The target is a DNA-binding protein with a helix-turn-helix domain, identified in metagenomes. Its sequence, which may represent a single domain, is: MTDEVKITRQRGGNHHPLSVRLFILEHLESVGEDYIASMHRAFKDALDRVALEKGRRRRYHKPRYHSFEVKVNMLAREGLVEFTGREEESDRHQFDNWPVKPLRRYYRLK

The starting design is a 68-residue minibinder with the sequence: MDDEERYYNLIIKGIYKPAFKMVLAGVPPSEVKLFLIVAFKDGNFSGFDDKYIDEIVEAFQKMKEEKQ

The two are predicted to dock like this:
């Protein structure tokens, strides 16, 4: 039994089987770079896979987008991830009538 | 509706629309900027930096002028 296995189960409960911080670091190691919304979707999918593996009837509660965004910002502030400089316009239809659109920003391990 | 879409809807309803209403009401640009700084930075919204805030204020002033 290693610390990695216990990290998955360290919370001792059914509500949060995966660490958001560790997931972001492992995810960026695997894919190289990603933007926050894409990482958030991948984390939610990972939670669903864990629920299926454990045979749960109900899915785990998912963090809201902003809660996940805060974790990425904290990792950047701590020097563990960094903004790559790559930005893309978000094609969000709700901003069609607004002159300034949000940008997708890519992060990587530092 | 995905969570990113829900997040941006909240930004529009809670920040963009109130800020534009302030502009329409004749609130000075410096006060609109202060509102946006408080809303974005106190809310810990990393995608909305000082450059972005300045662009919003300028753009909303133009929108007001075009609607007159």
């Amino acid at each position: 039994m290693t610390d990695e296995v216990k990290i998955t189960r360290q919370r001792g409960g059914n509500h949060h089987p995966l660490s958001v911080r560790l997931f972001i670091l492992e995810h960026l190691e695997s894919v190289g770079e990603d933007y926050i919304a894409s990482m958030h979707r991948a984390f939610k999918d990972a939670l669903d896979r864990v629920a299926l593996e454990k045979g749960r009837r109900r899915r785990y509660h998912k963090p809201r987008y902003h809660s996940f965004e805060v974790k990425v910002n904290m990792l950047a502030r701590e020097g563990l991830v960094e903004f790559t400089g790559r930005e893309e316009e978000s094609d969000r239809h709700q901003f069609d009538n607004w002159p300034v659109k949000p940008l997708r920003r890519y992060y990587r391990l530092k | 509706m995905d969570d990113e879409e829900r997040y941006y809807n909240l930004i529009i309803k809670g920040i963009y629309k109130p800020a534009f209403k302030m502009v329409l009401a004749g609130v000075p640009p410096s006060e609109v900027k202060l509102f946006l700084i408080v809303a974005f930075k106190d809310g810990n919204f990393s995608g909305f930096d000082d450059k972005y805030i300045d662009e919003i204020v300028e753009a909303f002033q133009k929108m007001k002028e075009e609607k007159q």

The site has two parts: a helical face bearing the target's Tyr65, His66, Glu69 and Asn73, and a long loop in which Phe95, Trp98, Pro99 and Val100 lie between charged residues. The binder's first helix spans both parts, its third helix lies against the target loop, and the loop after its second helix reaches the target's Glu69 and Arg105. All structures and binding effects described here, however plausible, are computed rather than measured. Each variant is made from the running best, initially the starting design, and compared with it.

The first variant, I56P/A59S, alters the binder's third helix, where Ile56 rests on the target's Val100 and Ala59 on its Pro99. Carrying both mutations, the modelled complex appears less stable than the starting design, which is retained. No reliable pose emerges. Proline lacks a backbone amide hydrogen and probably disturbs the helix, although its effect cannot be separated from that of the serine.

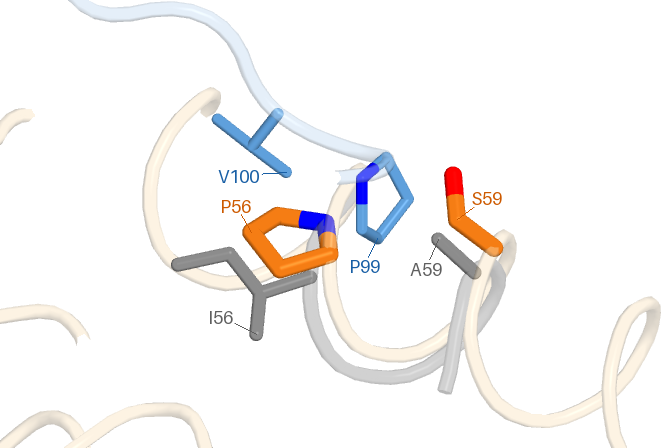
I56P/A59S beside the target's Pro99 and Val100, with old side chains in gray, new ones in orange and target residues in blue. The close-ups each come from a single predicted structure, whose polar contacts are dashed; some don't hold up in repeat predictions, and the text doesn't count them.

Y52R replaces a tyrosine in the same helix that lies against the target's Val100 and Lys101 and hydrogen-bonds to the Lys101 backbone. Compared with the running best, it is predicted to enhance affinity greatly, and it is carried forward. Arg52 keeps the hydrogen bond and the Val100 contact, touches the target's Leu103 and forms a salt bridge with its Glu89. The first helix also gains contacts with the target's Gln94 and Phe95. Arginine probably suits this position because its aliphatic stem can cover nonpolar residues while its charged tip reaches an acid.

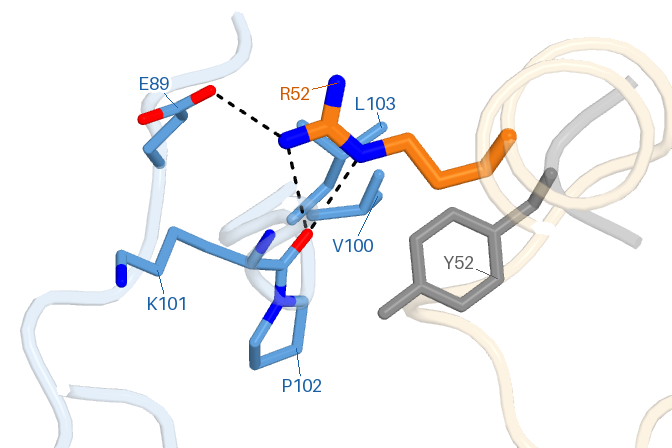
Y52R with the target's Glu89 and Val100 to Leu103.

R6E reverses a charge in the first helix, where the binder's Arg6 sits close to the similarly charged Arg64 of the target. Introducing it sharply decreases the predicted affinity, so arginine stays. Glu6 makes no persistent contact with the target. The binder's Asp3 leaves the target's Arg64 and Tyr65 backbone for its His40 and Lys44, and the binder's Glu5 loses a salt bridge to the target's Arg92. Removing an apparent repulsion thus seems to shift the start of the helix into a poorer arrangement.

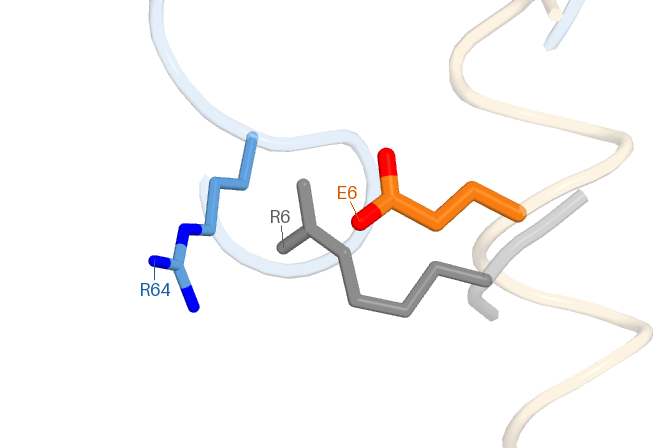
R6E beside the target's Arg64.

I56H puts histidine in place of the third-helix isoleucine that contacts the target's Val100. With it installed, the design is expected to be a far inferior binder, and it is set aside. The variant cannot be placed on the target with confidence. A polar, planar ring is plausibly a poor substitute for a branched hydrocarbon against valine.

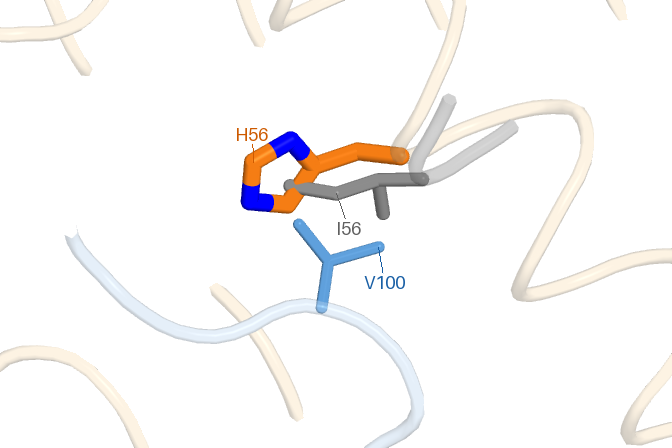
I56H beside the target's Val100.

R52L/E55D changes both the arginine that bridges to the target's Glu89 and a third-helix glutamate that grazes its Val100. Carrying this pair, the computed complex appears much less stable than the running best, and neither mutation is kept. Leu52 still covers the target's Val100 and Leu103 but forms neither the salt bridge nor the bond to the Lys101 backbone, while Asp55 remains marginal. First-helix contacts with the target's Arg92 and Gln94 also lapse. The lost polar interactions at position 52 are the likeliest cause, though the variant does not isolate them.

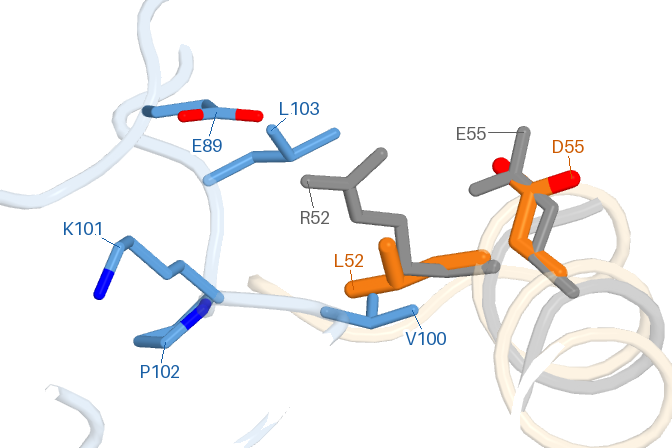
R52L/E55D with the target's Glu89 and Val100 to Leu103.

E4M replaces a first-helix glutamate that leans on the target's Tyr65 and pairs with its Arg92. The mutation is predicted to enhance affinity, and it joins Y52R in the running best. Met4 retains the tyrosine contact without the salt bridge. The binder's Glu5 now touches the target's His93, while further polar links to Arg92 and Gln94 of the target disappear. A flexible nonpolar side chain may suit the aromatic ring well enough to outweigh these losses.

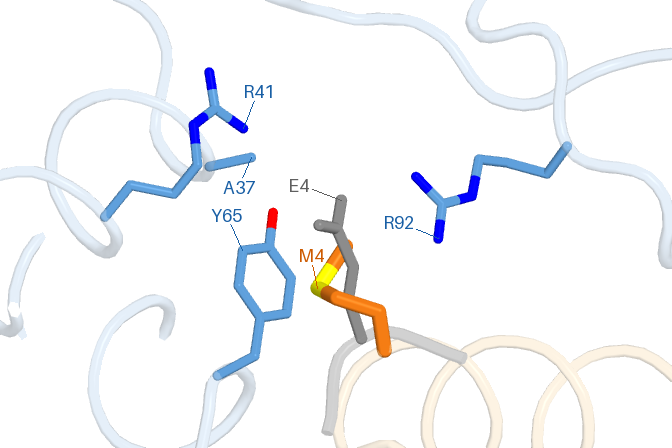
E4M among the target's Ala37, Arg41, Tyr65 and Arg92.

S46T adds a methyl group in the binder's loop, where Ser46 hydrogen-bonds through its backbone to the target's Glu69 and Arg105, and through its hydroxyl to Glu69. Introducing it leaves the predicted affinity essentially unchanged, and serine is retained. Thr46 preserves these bonds and additionally touches the target's Ile36 and Asn73. The hydrogen bonds therefore seem to matter more than the extra packing.

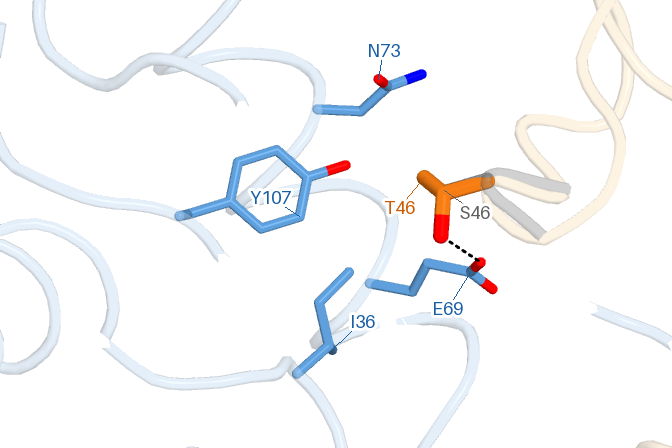
S46T among the target's Ile36, Glu69, Asn73 and Tyr107.

Y7E/F45L exchanges two aromatic residues of the binder. Tyr7, in the first helix, lies across the target's Tyr65, His66 and Glu69 and hydrogen-bonds to Glu69, while Phe45, in the loop, meets the same His66. The pair is predicted to reduce affinity severely and is dropped. No dependable binding geometry is found. Loss of both rings around His66 and a new negative charge near Glu69 could each contribute.

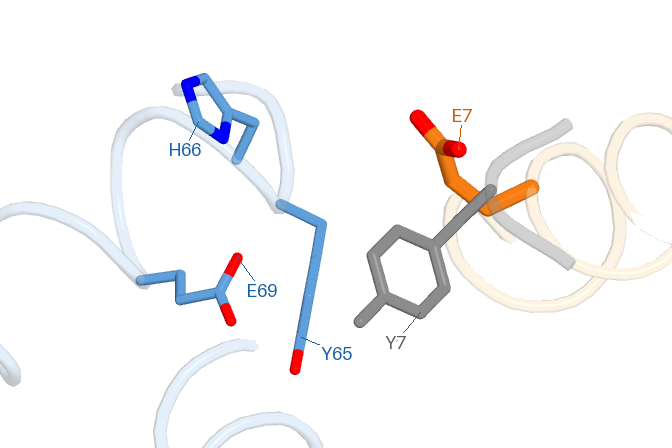
Y7E with the target's Tyr65, His66 and Glu69.

Y7M changes only the tyrosine that spans those three target residues. With methionine installed, the design is expected to bind much more weakly, so Tyr7 remains. Met7 reaches the target's Tyr65 alone, and the binder's Gly43 and Asn44 lose their backbone hydrogen bonds to the target's His66 and Asn73. A bond regained between the binder's Asn9 and the target's Gln94 evidently does not compensate. Hydrophobicity alone seems insufficient where tyrosine supplies both a broad ring and a hydroxyl.

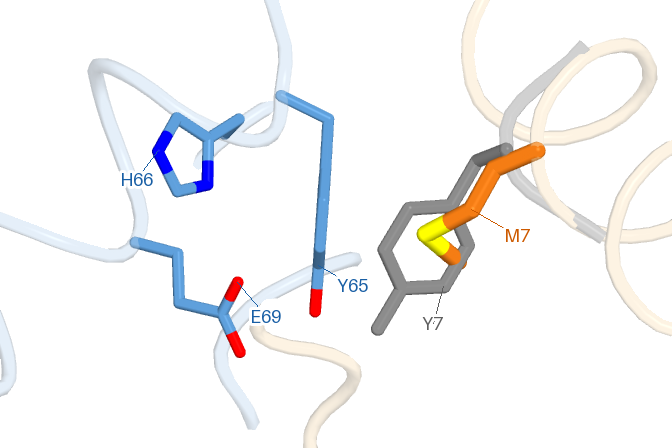
Y7M with the target's Tyr65, His66 and Glu69.

F48D substitutes aspartate for a loop phenylalanine that nestles against the target's Phe95 and Pro102. Carrying it, the modelled complex appears far less stable than the running best, which stands. The binder's position becomes uncertain, so new contacts cannot be assigned. A short, charged side chain would probably leave this nonpolar patch uncovered and be costly to withdraw from water.

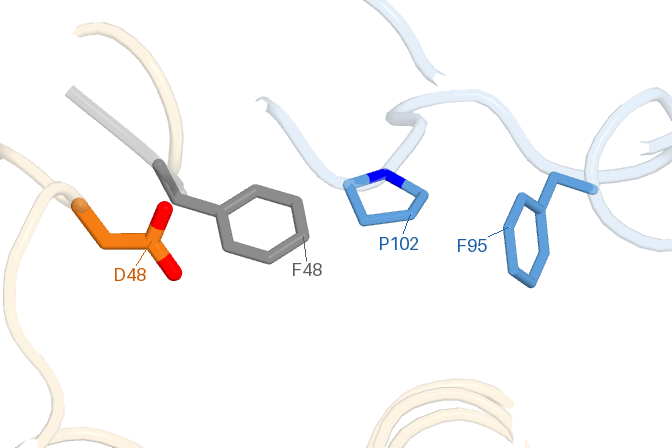
F48D beside the target's Phe95 and Pro102.

S46V returns to the loop serine bonded to the target's Glu69 and Arg105. Introducing valine greatly decreases the predicted affinity, and the mutation is discarded. Like threonine, Val46 touches the target's Ile36, Glu69 and Asn73, but of the hydrogen bonds it keeps only that from its backbone to Glu69. The binder's neighbouring Asn44 and Gly47 also lose bonds to the target's Asn73, Arg77 and Leu103. Because valine and threonine are nearly the same shape, the comparison points to the hydroxyl as the group that holds this loop in place.

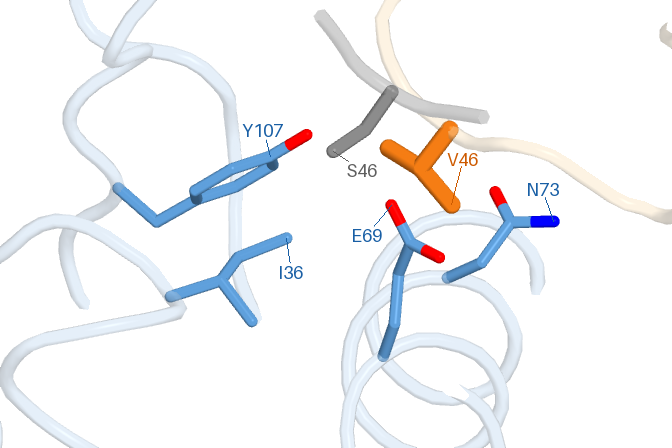
S46V among the target's Ile36, Glu69, Asn73 and Tyr107.

D49S/E55L replaces two acidic residues of the binder. Asp49, in the loop, forms a salt bridge with the target's Arg105 and also lies near its Glu87, while Glu55 only brushes its Val100. Compared with the running best, the pair is predicted to enhance affinity, and both mutations are carried forward. Ser49 makes little contact, whereas Leu55 settles against Val100. The binder's Arg6, Leu10 and Asn44 gain packing with the target's Arg64, His66 and Asn73, respectively, as its Glu5 releases the target's His93 and Gln94. Relief of repulsion and added nonpolar contact are both plausible causes, and their shares are unknown.

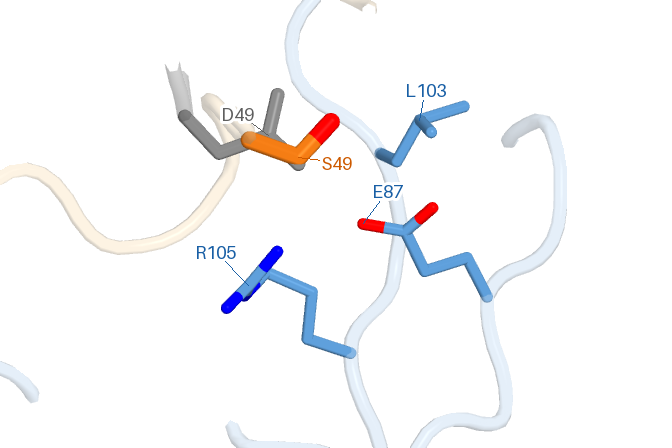
D49S with the target's Glu87, Leu103 and Arg105.

S46P/I56P changes the serine bonded to the target's Glu69 and Arg105 together with the isoleucine on its Val100. With both prolines installed, the design is expected to prove a much poorer binder, and it is not kept. Its pose is unresolved. Proline at position 46 has neither a hydroxyl nor an amide hydrogen to donate, and at position 56 it may distort the helix, so either could be responsible.

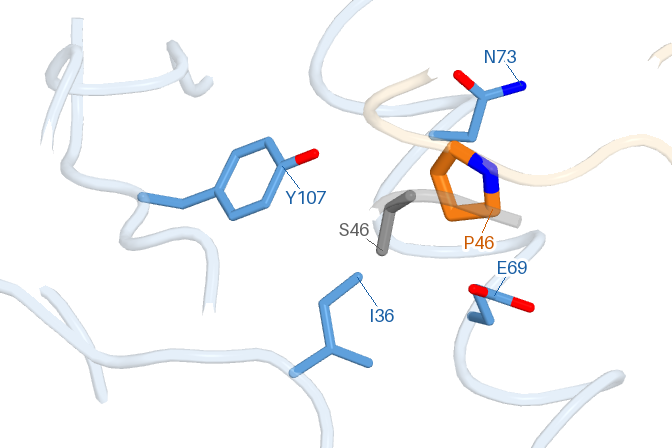
S46P among the target's Ile36, Glu69, Asn73 and Tyr107.

I56F offers the target's Val100 a larger nonpolar partner in place of isoleucine. Carrying it, the computed complex appears much less stable than the running best, and Ile56 stays. Phe56 still meets Val100, and the first helix gains contacts with the target's Gln94, but the packing recently acquired by the binder's Arg6, Leu10 and Asn44 is lost. The bulkier ring may alter how the whole binder sits. Together with the histidine variant, this suggests that shape matters here as well as hydrophobicity.

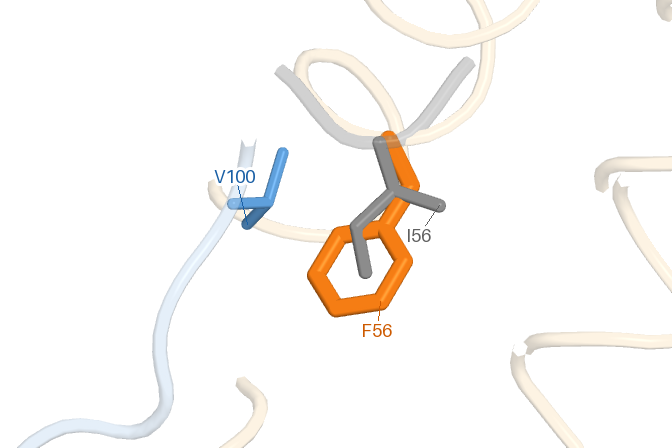
I56F beside the target's Val100.

M4L/F20W alters two first-helix residues, Met4 against the target's Tyr65 and Phe20 against its Trp98. Introducing the pair decreases the predicted affinity, and neither is adopted. Leu4 only skims the target's Tyr65 and Arg92. Trp20 maintains the contact with Trp98, but the binder's Met63 loses its own contact with that ring. Leucine may lack methionine's reach, or tryptophan may crowd its neighbours; the variant cannot distinguish the two.

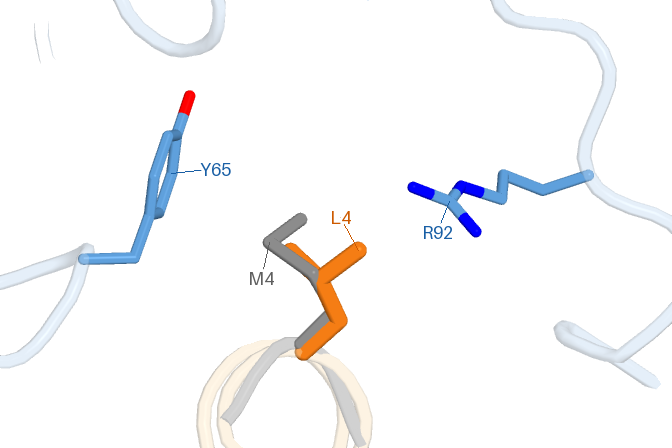
M4L with the target's Tyr65 and Arg92.

R52A shortens the third-helix arginine that engages the target's Glu89, Val100, Leu103 and Lys101 backbone. Relative to the running best, it is predicted to reduce affinity greatly, so arginine is kept. Ala52 has only a glancing contact with Val100, and the binder's Met63 again parts from the target's Trp98. This supports the inference that position 52 needs both length and a polar, positively charged tip.

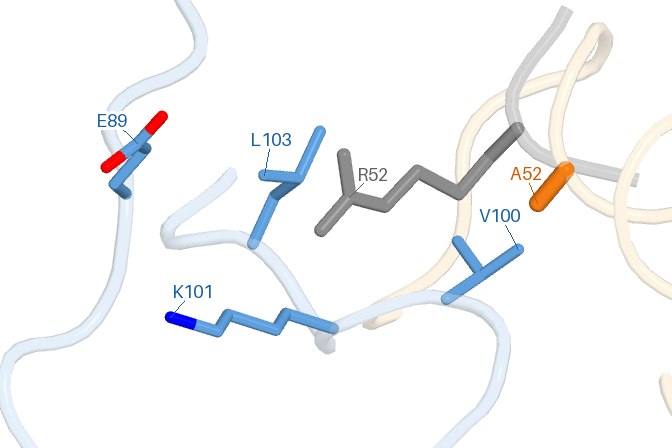
R52A with the target's Glu89, Val100, Lys101 and Leu103.

D3T replaces an aspartate at the start of the first helix that lies against the target's Arg64 and Tyr65 and hydrogen-bonds to the Tyr65 backbone. With threonine installed, the design is expected to be a far weaker binder, and the running best is unchanged. No trustworthy pose is available to explain the result. The carboxylate may anchor this end of the helix beside a basic target residue in a way that a neutral hydroxyl cannot.

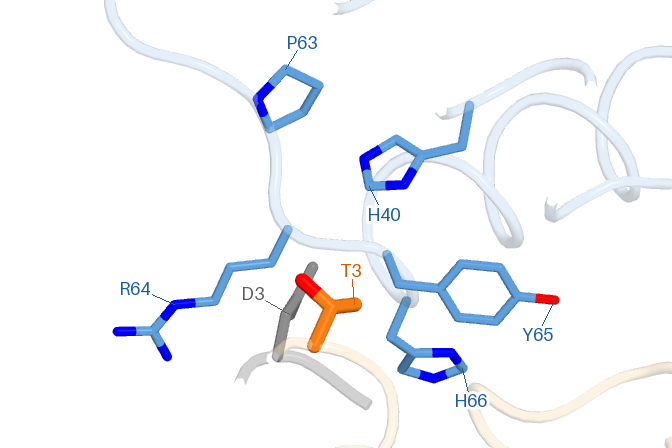
D3T, laid onto the earlier design's pose, with the target's His40 and Pro63 to His66.

The best design overall carries E4M/D49S/Y52R/E55L. It has a confidently modelled interface and is predicted to bind far better than the starting design. Its sequence is: MDDMERYYNLIIKGIYKPAFKMVLAGVPPSEVKLFLIVAFKDGNFSGFSDKRIDLIVEAFQKMKEEKQ

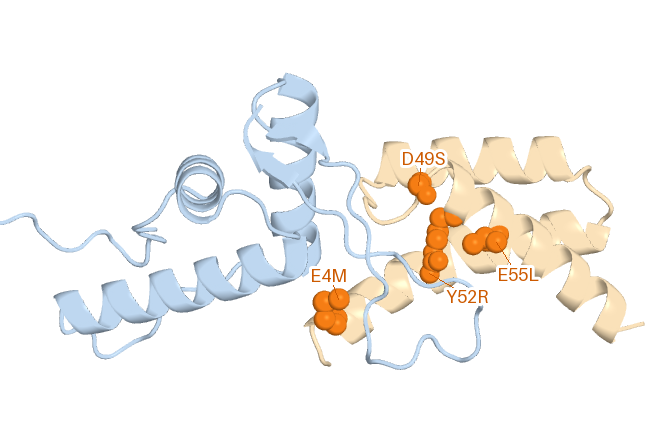
The whole final complex, with the target in pale blue, the binder in pale orange and the side chains that differ from the start as orange spheres.

On the target's helical face, the predictions favor a binder that combines packing with well-placed hydrogen bonds. Binder position 3 prefers aspartate against the target's Tyr65 backbone, position 4 a flexible nonpolar residue such as methionine, and position 7 a tyrosine that spans the face and bonds to the target's Glu69. Position 46 calls for a small hydroxyl-bearing residue, serine or threonine, directed at the same glutamate.

Along the target's loop, the predictions favor nonpolar cover with a complementary charge at its edge. The binder supplies phenylalanine at position 48 against the target's Pro102, isoleucine at 56 against its Val100, and arginine at 52 reaching its Glu89. Leucine at 55 and serine at 49 are favored as a pair. In the final model the binder's Tyr8, Ile12, Tyr16, Phe20, Phe60 and Met63 cover the target's Phe95, Trp98 and Pro99, although none is tested alone. The predictions argue against proline in the third helix, rings at position 56, a charge in place of Phe48, glutamate at position 6, and loss of the hydrogen-bonding side chains at 7, 46 and 52. They also caution against judging a charge pair in isolation, since the best design gives up salt bridges to the target's Arg92 and Arg105 while keeping its own Arg6 beside the target's Arg64.